Mutations in a nanobody against erythronate-4-phosphate dehydrogenase

Target, a gammaproteobacterial erythronate-4-phosphate dehydrogenase sequence: MKILVDENMPYARDLFSRLGEVTAVPGRPIPVAQLADADALMVRSVTKVNESLLAGKPIKFVGTATAGTDHVDEAWLKQAGIGFFRCTWL

Starting nanobody: QVQLVESGGGLVQAGGSLRLSCAASRSDFRYLAMGWYRQAPGKQRELVADITIDGGTRYADSVKGRFTIARDNAKNTAYLQMNSLKPEDTAVYYCNALSIRDPAEELWGQGTQVTVSS

This is the structural model for those sequences.
Amino acid sequence: MKILVDENMPYARDLFSRLGEVTAVPGRPIPVAQLADADALMVRSVTKVNESLLAGKPIKFVGTATAGTDHVDEAWLKQAGIGFFRCTWL
Amino acid sequence: QVQLVESGGGLVQAGGSLRLSCAASRSDFRYLAMGWYRQAPGKQRELVADITIDGGTRYADSVKGRFTIARDNAKNTAYLQMNSLKPEDTAVYYCNALSIRDPAEELWGQGTQVTVSS
Repeated sequence: MKILVDENMPYARDLFSRLGEVTAVPGRPIPVAQLADADALMVRSVTKVNESLLAGKPIKFVGTATAGTDHVDEAWLKQAGIGFFRCTWL
Repeated sequence: QVQLVESGGGLVQAGGSLRLSCAASRSDFRYLAMGWYRQAPGKQRELVADITIDGGTRYADSVKGRFTIARDNAKNTAYLQMNSLKPEDTAVYYCNALSIRDPAEELWGQGTQVTVSS
């Protein structure tokens, strides 16, 4: 399972390393090459998560390490069958 | 506070089979990566198998081809099918869970004894 994490999330690489193969990436922009092969994406508020980012990608899960979710098009994620959650460790 | 309960351990002859179950009392089981670890007396706890939230599996070399990990999200349960058991498989087997929603949260079961006699 390939997991992309925002490179500016403290401890994220270590925390998610037991859940899959973790790659730290810039949040603005997220590299398209990395998204083409990713199963999960962990973001901060700097990343707008919507159809333009994820349509046609193999992503199955999106997590946000933020209190708010205004940067995430939750309706589109639900329509696309992508699991969305807020990380509770913050 | 017990959130993972192992079952299915016991005494079995070499070449036999057992199926371990790990029942989770969690509504978010879909977001838990599940694993089985074992510890023999005097040895360090070692990974036996794990299964990711999307169903990907990993096995220790010593059990590959003999053991199969599976998950049933509808039943909140992970399984370890152990075939062709050997005396060296004798250990306490522990269920483990990691939450992708809270990766600092790590859950352990109390363990179930597996004893393989010759």

The site is largely hydrophobic, combining target helix residues L15, F16 and L19 with strand residues M42, F61 and F85 and loop residues M1 and W89. The nanobody's CDR3 lays L98, I100 and P103 on this surface, while its E106 pairs with R18 on the target helix. Its CDR1 and CDR2 cover the end near target M1 and F61.

All structures and binding changes here are computed, not measured. Numbering runs sequentially along each chain, without an antibody scheme. Mutations always belong to the nanobody, and each variant is compared with the template, the best design up to that point.

Per the model, D54N with I100L and R101E probably leaves affinity about unchanged. N54 gives up a salt bridge with target K60, but replaces a like-charge approach to target D39 with a hydrogen bond. L100 leaves target L19 and reaches M1 and F61, while E101 keeps the backbone hydrogen bond to target T88. Gains and losses may cancel, and the starting design remains the template.

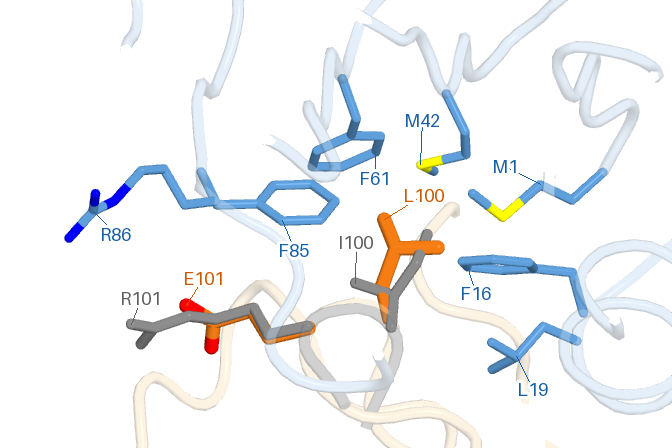
I100L and R101E near target M1, F16, M42, F61 and F85, with old side chains gray, new ones orange and target residues blue. Here and below, any dashes link polar atoms that lie close in one sampled model; only those that persist from model to model count as bonds in the text.

The A33G, R101E, A104I mutant looks like an improvement in predicted binding. The pose shifts: E101 leaves target F85 and T88 for F61, I104 settles against target C87 and W89, and nanobody T52 moves from target M1 to L19 and G20. Losing a methyl group at 33 may let the nanobody sit differently against the helix, though no mutation is isolated. All three enter the template.

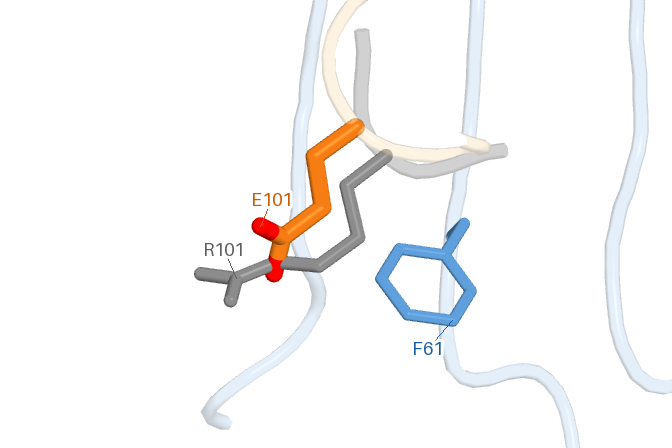
R101E beside target F61, with the old binder laid onto the new pose.

With I51T and P103G, the binder is predicted to grip the target less well. Position 51 only grazes target R18 either way. The proline ring had rested on target F16 and F85, whereas glycine scarcely reaches F85. Lost nonpolar surface and a floppier CDR3 are plausible causes, and the template stays.

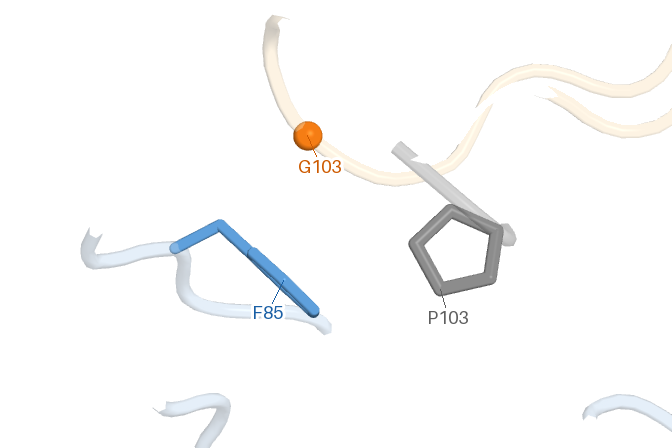
P103G beside target F85, with the old binder laid onto the new pose.

In the I51E, I53M, I100L variant, modelled binding is far weaker than in the template, and no reliable pose emerges. In the template, I53 lies against target M1 and L19 and pairs with the L19 backbone. Leucine at 100 was tolerated earlier, albeit in another pose, so suspicion falls more on disturbing I53 or putting a charge at 51, which usually faces the nanobody core.

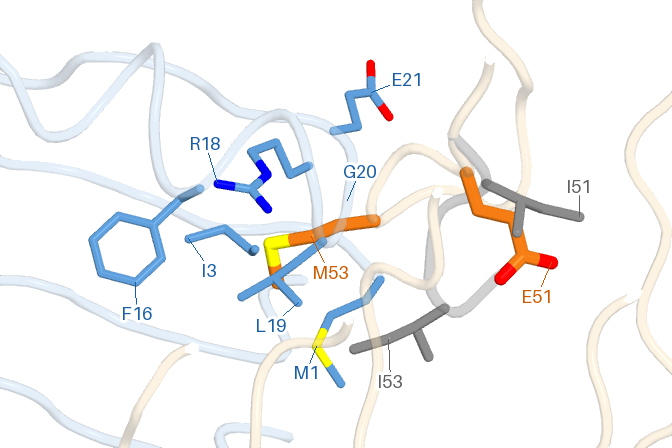
I53M and I51E near target M1, R18, L19 and G20, with the variant laid onto the earlier design's pose.

Per the model, D50H with I100W and I104W probably lowers affinity sharply, leaving no dependable pose. I100 had fitted among target M1, F16, L19 and F61, where a rigid indole may be too large. The added bulk at 104 or the lost acid near target R18 could also contribute.

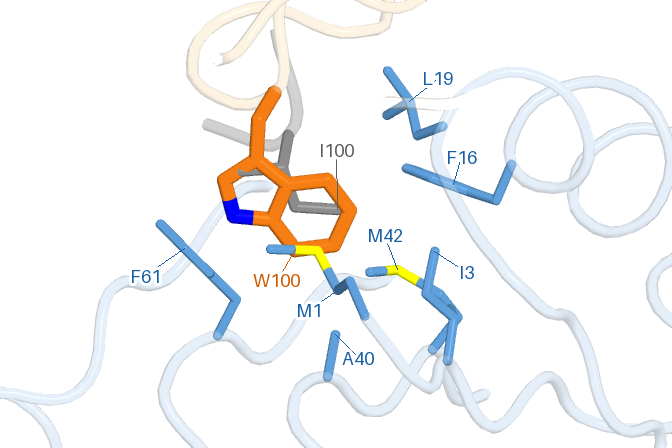
I100W among target M1, F16, L19, M42 and F61.

The L32F, G33F mutant looks like a large step backward in the prediction, which cannot place it with confidence. Both original residues only brush the target helix around L19. Light contact need not mean spare room, and two aromatic rings may crowd the helix or distort CDR1.

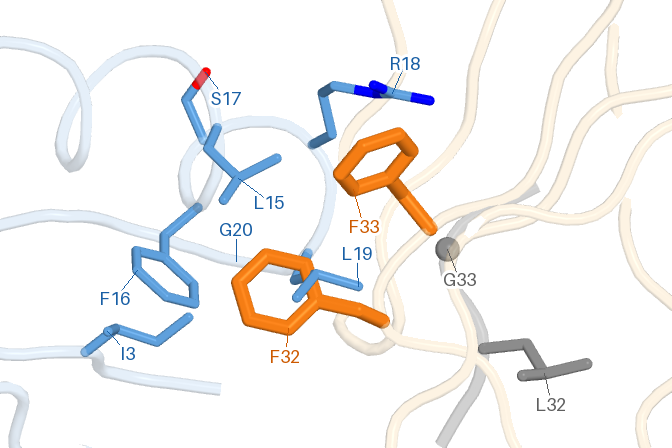
L32F and G33F near target F16, R18 and L19, with the variant laid onto the earlier design's pose.

With I51L, I104M and E106Y, the binder is expected to hold the target far worse, and its pose is uncertain. Tyrosine cannot replace the salt bridge from E106 to target R18. That is an obvious candidate, although the two conservative mutations may also disturb packing.

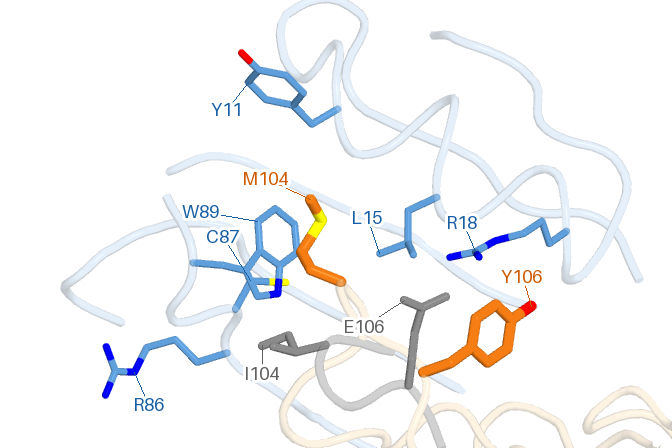
I104M and E106Y near target L15, R18, C87 and W89.

In the I104Y, E106Y variant, predicted binding is weaker than in the template. Y104 spreads along target R86 through W89, and Y106 rests on target L15 instead of pairing with R18. The added aromatic contact apparently does not repay the lost charge pair. The template is unchanged.

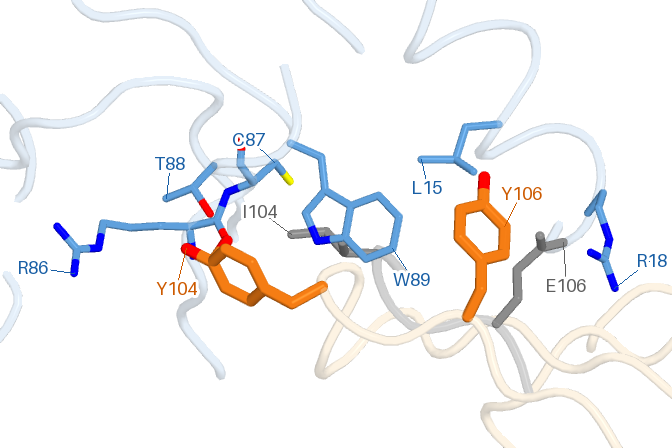
I104Y and E106Y near target L15, R18 and R86 through W89.

Per the model, I53S with I100V and I104V probably reduces affinity a great deal. S53 hydrogen bonds to the backbone of target M1 and L19 but loses isoleucine's nonpolar contact with them. V100 keeps its neighbors and adds target F85, while V104 retains only target W89. Polar bonds at 53 may be a poor trade for hydrophobic cover.

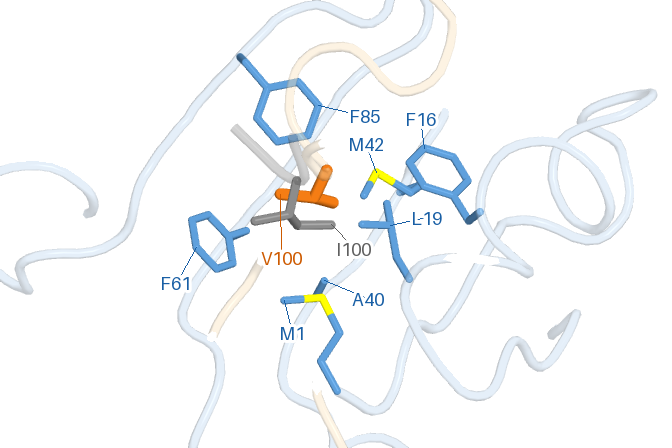
I100V among target M1, F16, L19, F61 and F85.

The I51E, R58Q, L98W mutant looks like a major setback for predicted binding, with no trustworthy pose. L98 had nestled against target L15, R18 and L19, a space that may not accept tryptophan. Positions 51 and 58 hardly meet the target, but I51E again risks burying a charge in the nanobody.

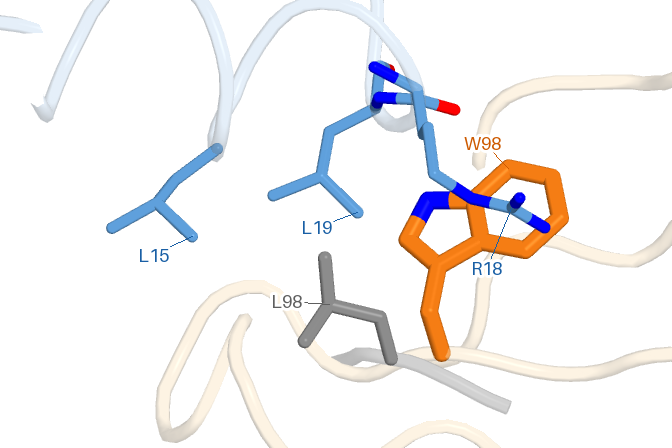
L98W beside target L15, R18 and L19.

With T52L and S99W, the computed grip is much poorer and the binder finds no convincing position. T52 had sat against target L19 and G20, with S99 just at the edge of L19. Enlarging both may hold the nanobody away from the end of the helix.

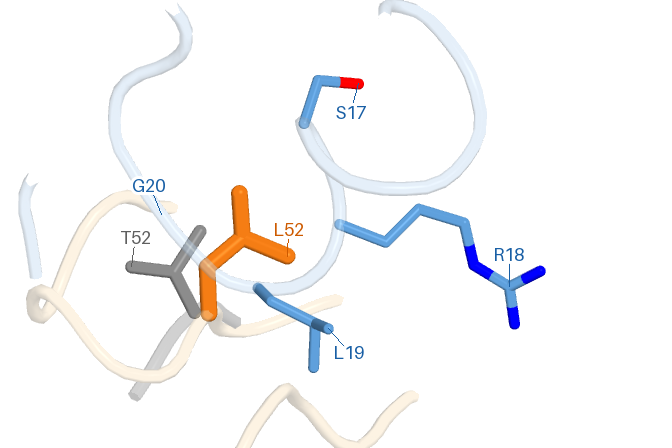
T52L near target R18, L19 and G20, with the variant laid onto the earlier design's pose.

In the D54S, L98D variant, binding is predicted to be far weaker than in the template, without a reliable pose. D54 had hydrogen bonded to the backbone of target M1. Aspartate at 98 might seem a partner for target R18, but it would also put charge against target L15 and L19, where shedding water is likely costly.

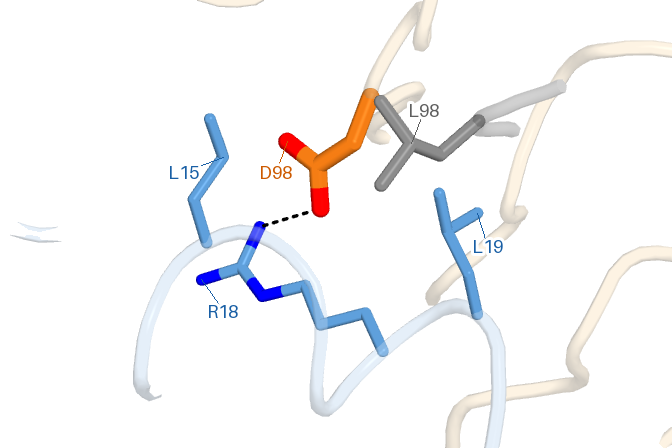
L98D beside target L15, R18 and L19.

Per the model, I104A with E105R probably boosts affinity. Restored to alanine, position 104 keeps target W89 and lets go of C87, and neither residue at 105 makes a lasting target contact. The contacts do not explain the gain, though they suggest that bulk at 104 is dispensable. Both mutations enter the template.

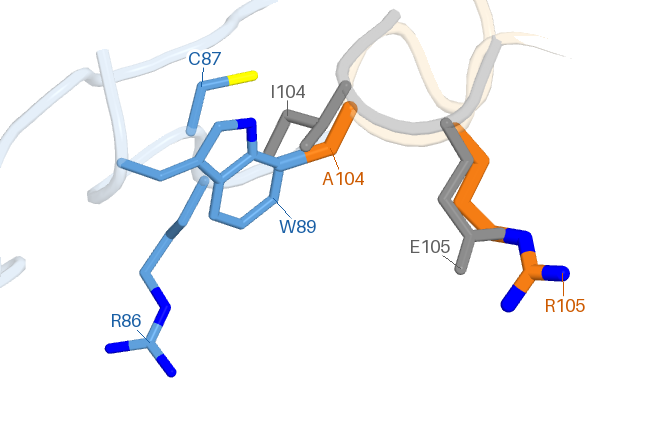
I104A and E105R near target R86, C87 and W89.

The D54N, A104P mutant looks like a large loss in modelled binding, and its placement is unresolved. Proline directly after P103 may force CDR3 into a shape that pulls 104 off target W89. D54N was tolerated in the starting pose, but could matter now that 54 binds the backbone of target M1.

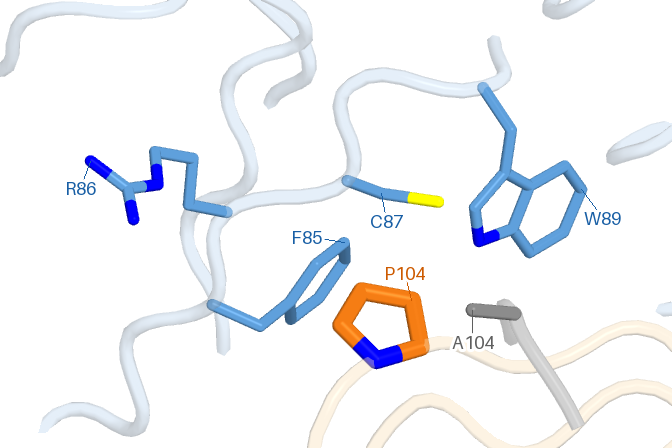
A104P near target F85, C87 and W89.

With I53T and L98F, the binder is predicted to grip far less well. T53 adds hydrogen bonds to the target backbone but loses nonpolar contact with target M1, as does nanobody D54. F98 keeps leucine's partners and adds target F16, so a wider footprint does not ensure a better result. As with serine, a polar residue at 53 may be the liability.

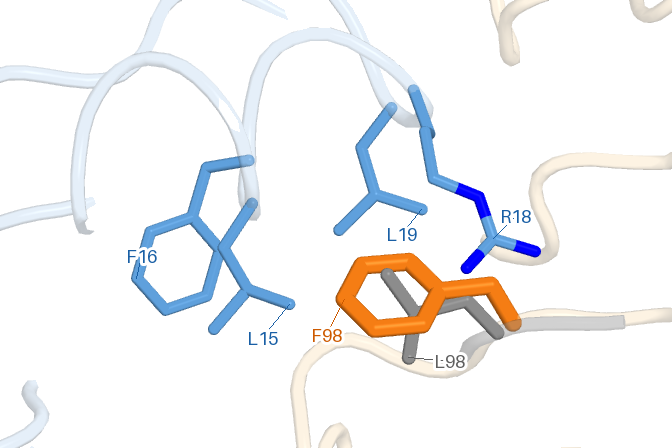
L98F beside target L15, F16, R18 and L19.

In the L32N, I100M variant, predicted binding is stronger than in the template. M100 keeps target F16, L19 and F61 and extends to M1 and F85, while nanobody P103 gains target W89. Position 32 still only skims target L19. A flexible, unbranched chain plausibly fills the hydrophobic hollow better, though L32N may share the credit. Both are carried forward.

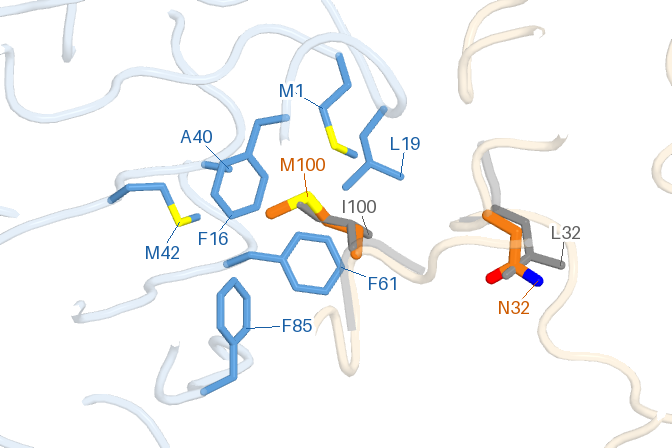
I100M and L32N near target M1, F16, L19, F61 and F85.

Per the model, G33A with M100R and P103V probably cuts affinity severely, and no credible pose remains. Arginine would bring a charge into the hollow that M100 fills. Valine also removes the ring lying on target F16, F85 and W89, and alanine restores a methyl group near the helix, so the cause cannot be pinned down.

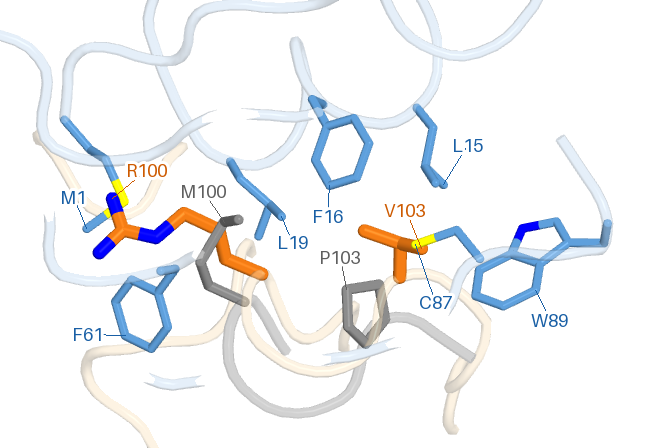
M100R and P103V near target F16, L19, F61 and W89, with the variant laid onto the earlier design's pose.

The R58N, L98V mutant looks like a big step down in predicted binding. The shorter V98 loses target L15, N58 has no persistent contact, and nanobody E101 and P103 slip off target F61 and F85, respectively. Target R18 gains a hydrogen bond from nanobody Y37 and a salt bridge from D50, which apparently cannot offset the looser hydrophobic packing.

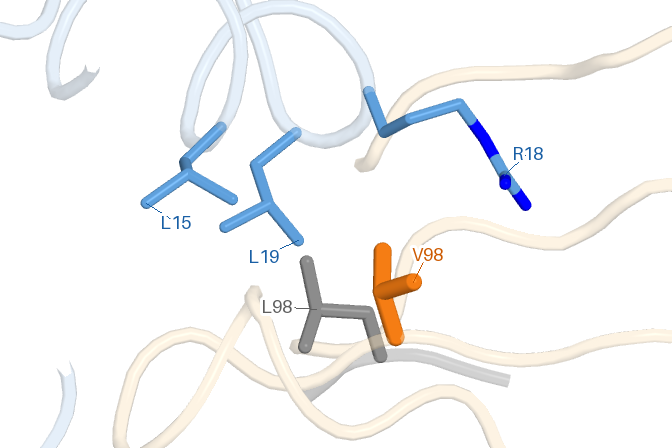
L98V beside target L15, R18 and L19.

The best design overall carries L32N, A33G, I100M, R101E and E105R. It is predicted to bind far better than the starting nanobody, with a confidently modelled interface.

Final nanobody: QVQLVESGGGLVQAGGSLRLSCAASRSDFRYNGMGWYRQAPGKQRELVADITIDGGTRYADSVKGRFTIARDNAKNTAYLQMNSLKPEDTAVYYCNALSMEDPARELWGQGTQVTVSS

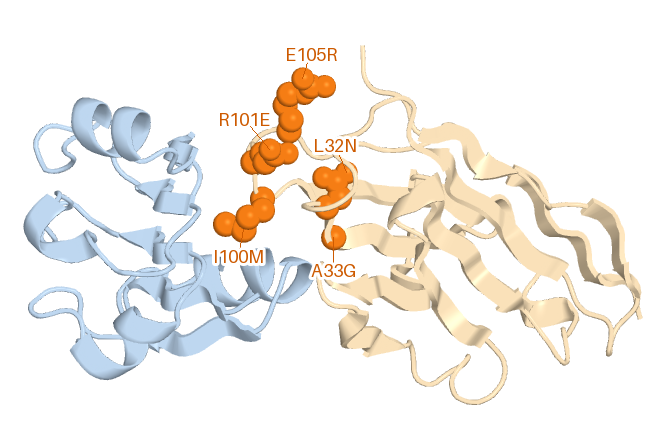
The final complex, with the target pale blue, the binder pale orange and side chains that differ from the start as orange spheres.

The predictions favor close hydrophobic cover by medium-sized side chains, though every variant combines mutations and each preference is an inference. In the nanobody, methionine at 100 suits the hollow formed by target M1, F16, L19, F61 and F85. Leucine at 98 fits target L15, R18 and L19, and proline at 103 covers target F16, F85 and W89. Alanine at 104 is enough beside that tryptophan.

At the other end, the favored nanobody has Y31 and E101 against target F61, small residues at 33 and 52 beside the helix, and isoleucine at 53 covering target M1 and L19 while pairing with the L19 backbone. Polar anchors complete the interface: D54 to the target M1 backbone, and N96 and E106 to target R18.

The predictions argue against charge or tryptophan at 98 and 100, resizing L98, polar replacements for I53, crowding the target helix, and giving up P103 or E106. Nanobody I51 is also best left alone, since every variant that changes it fares worse despite its slight contact with the target.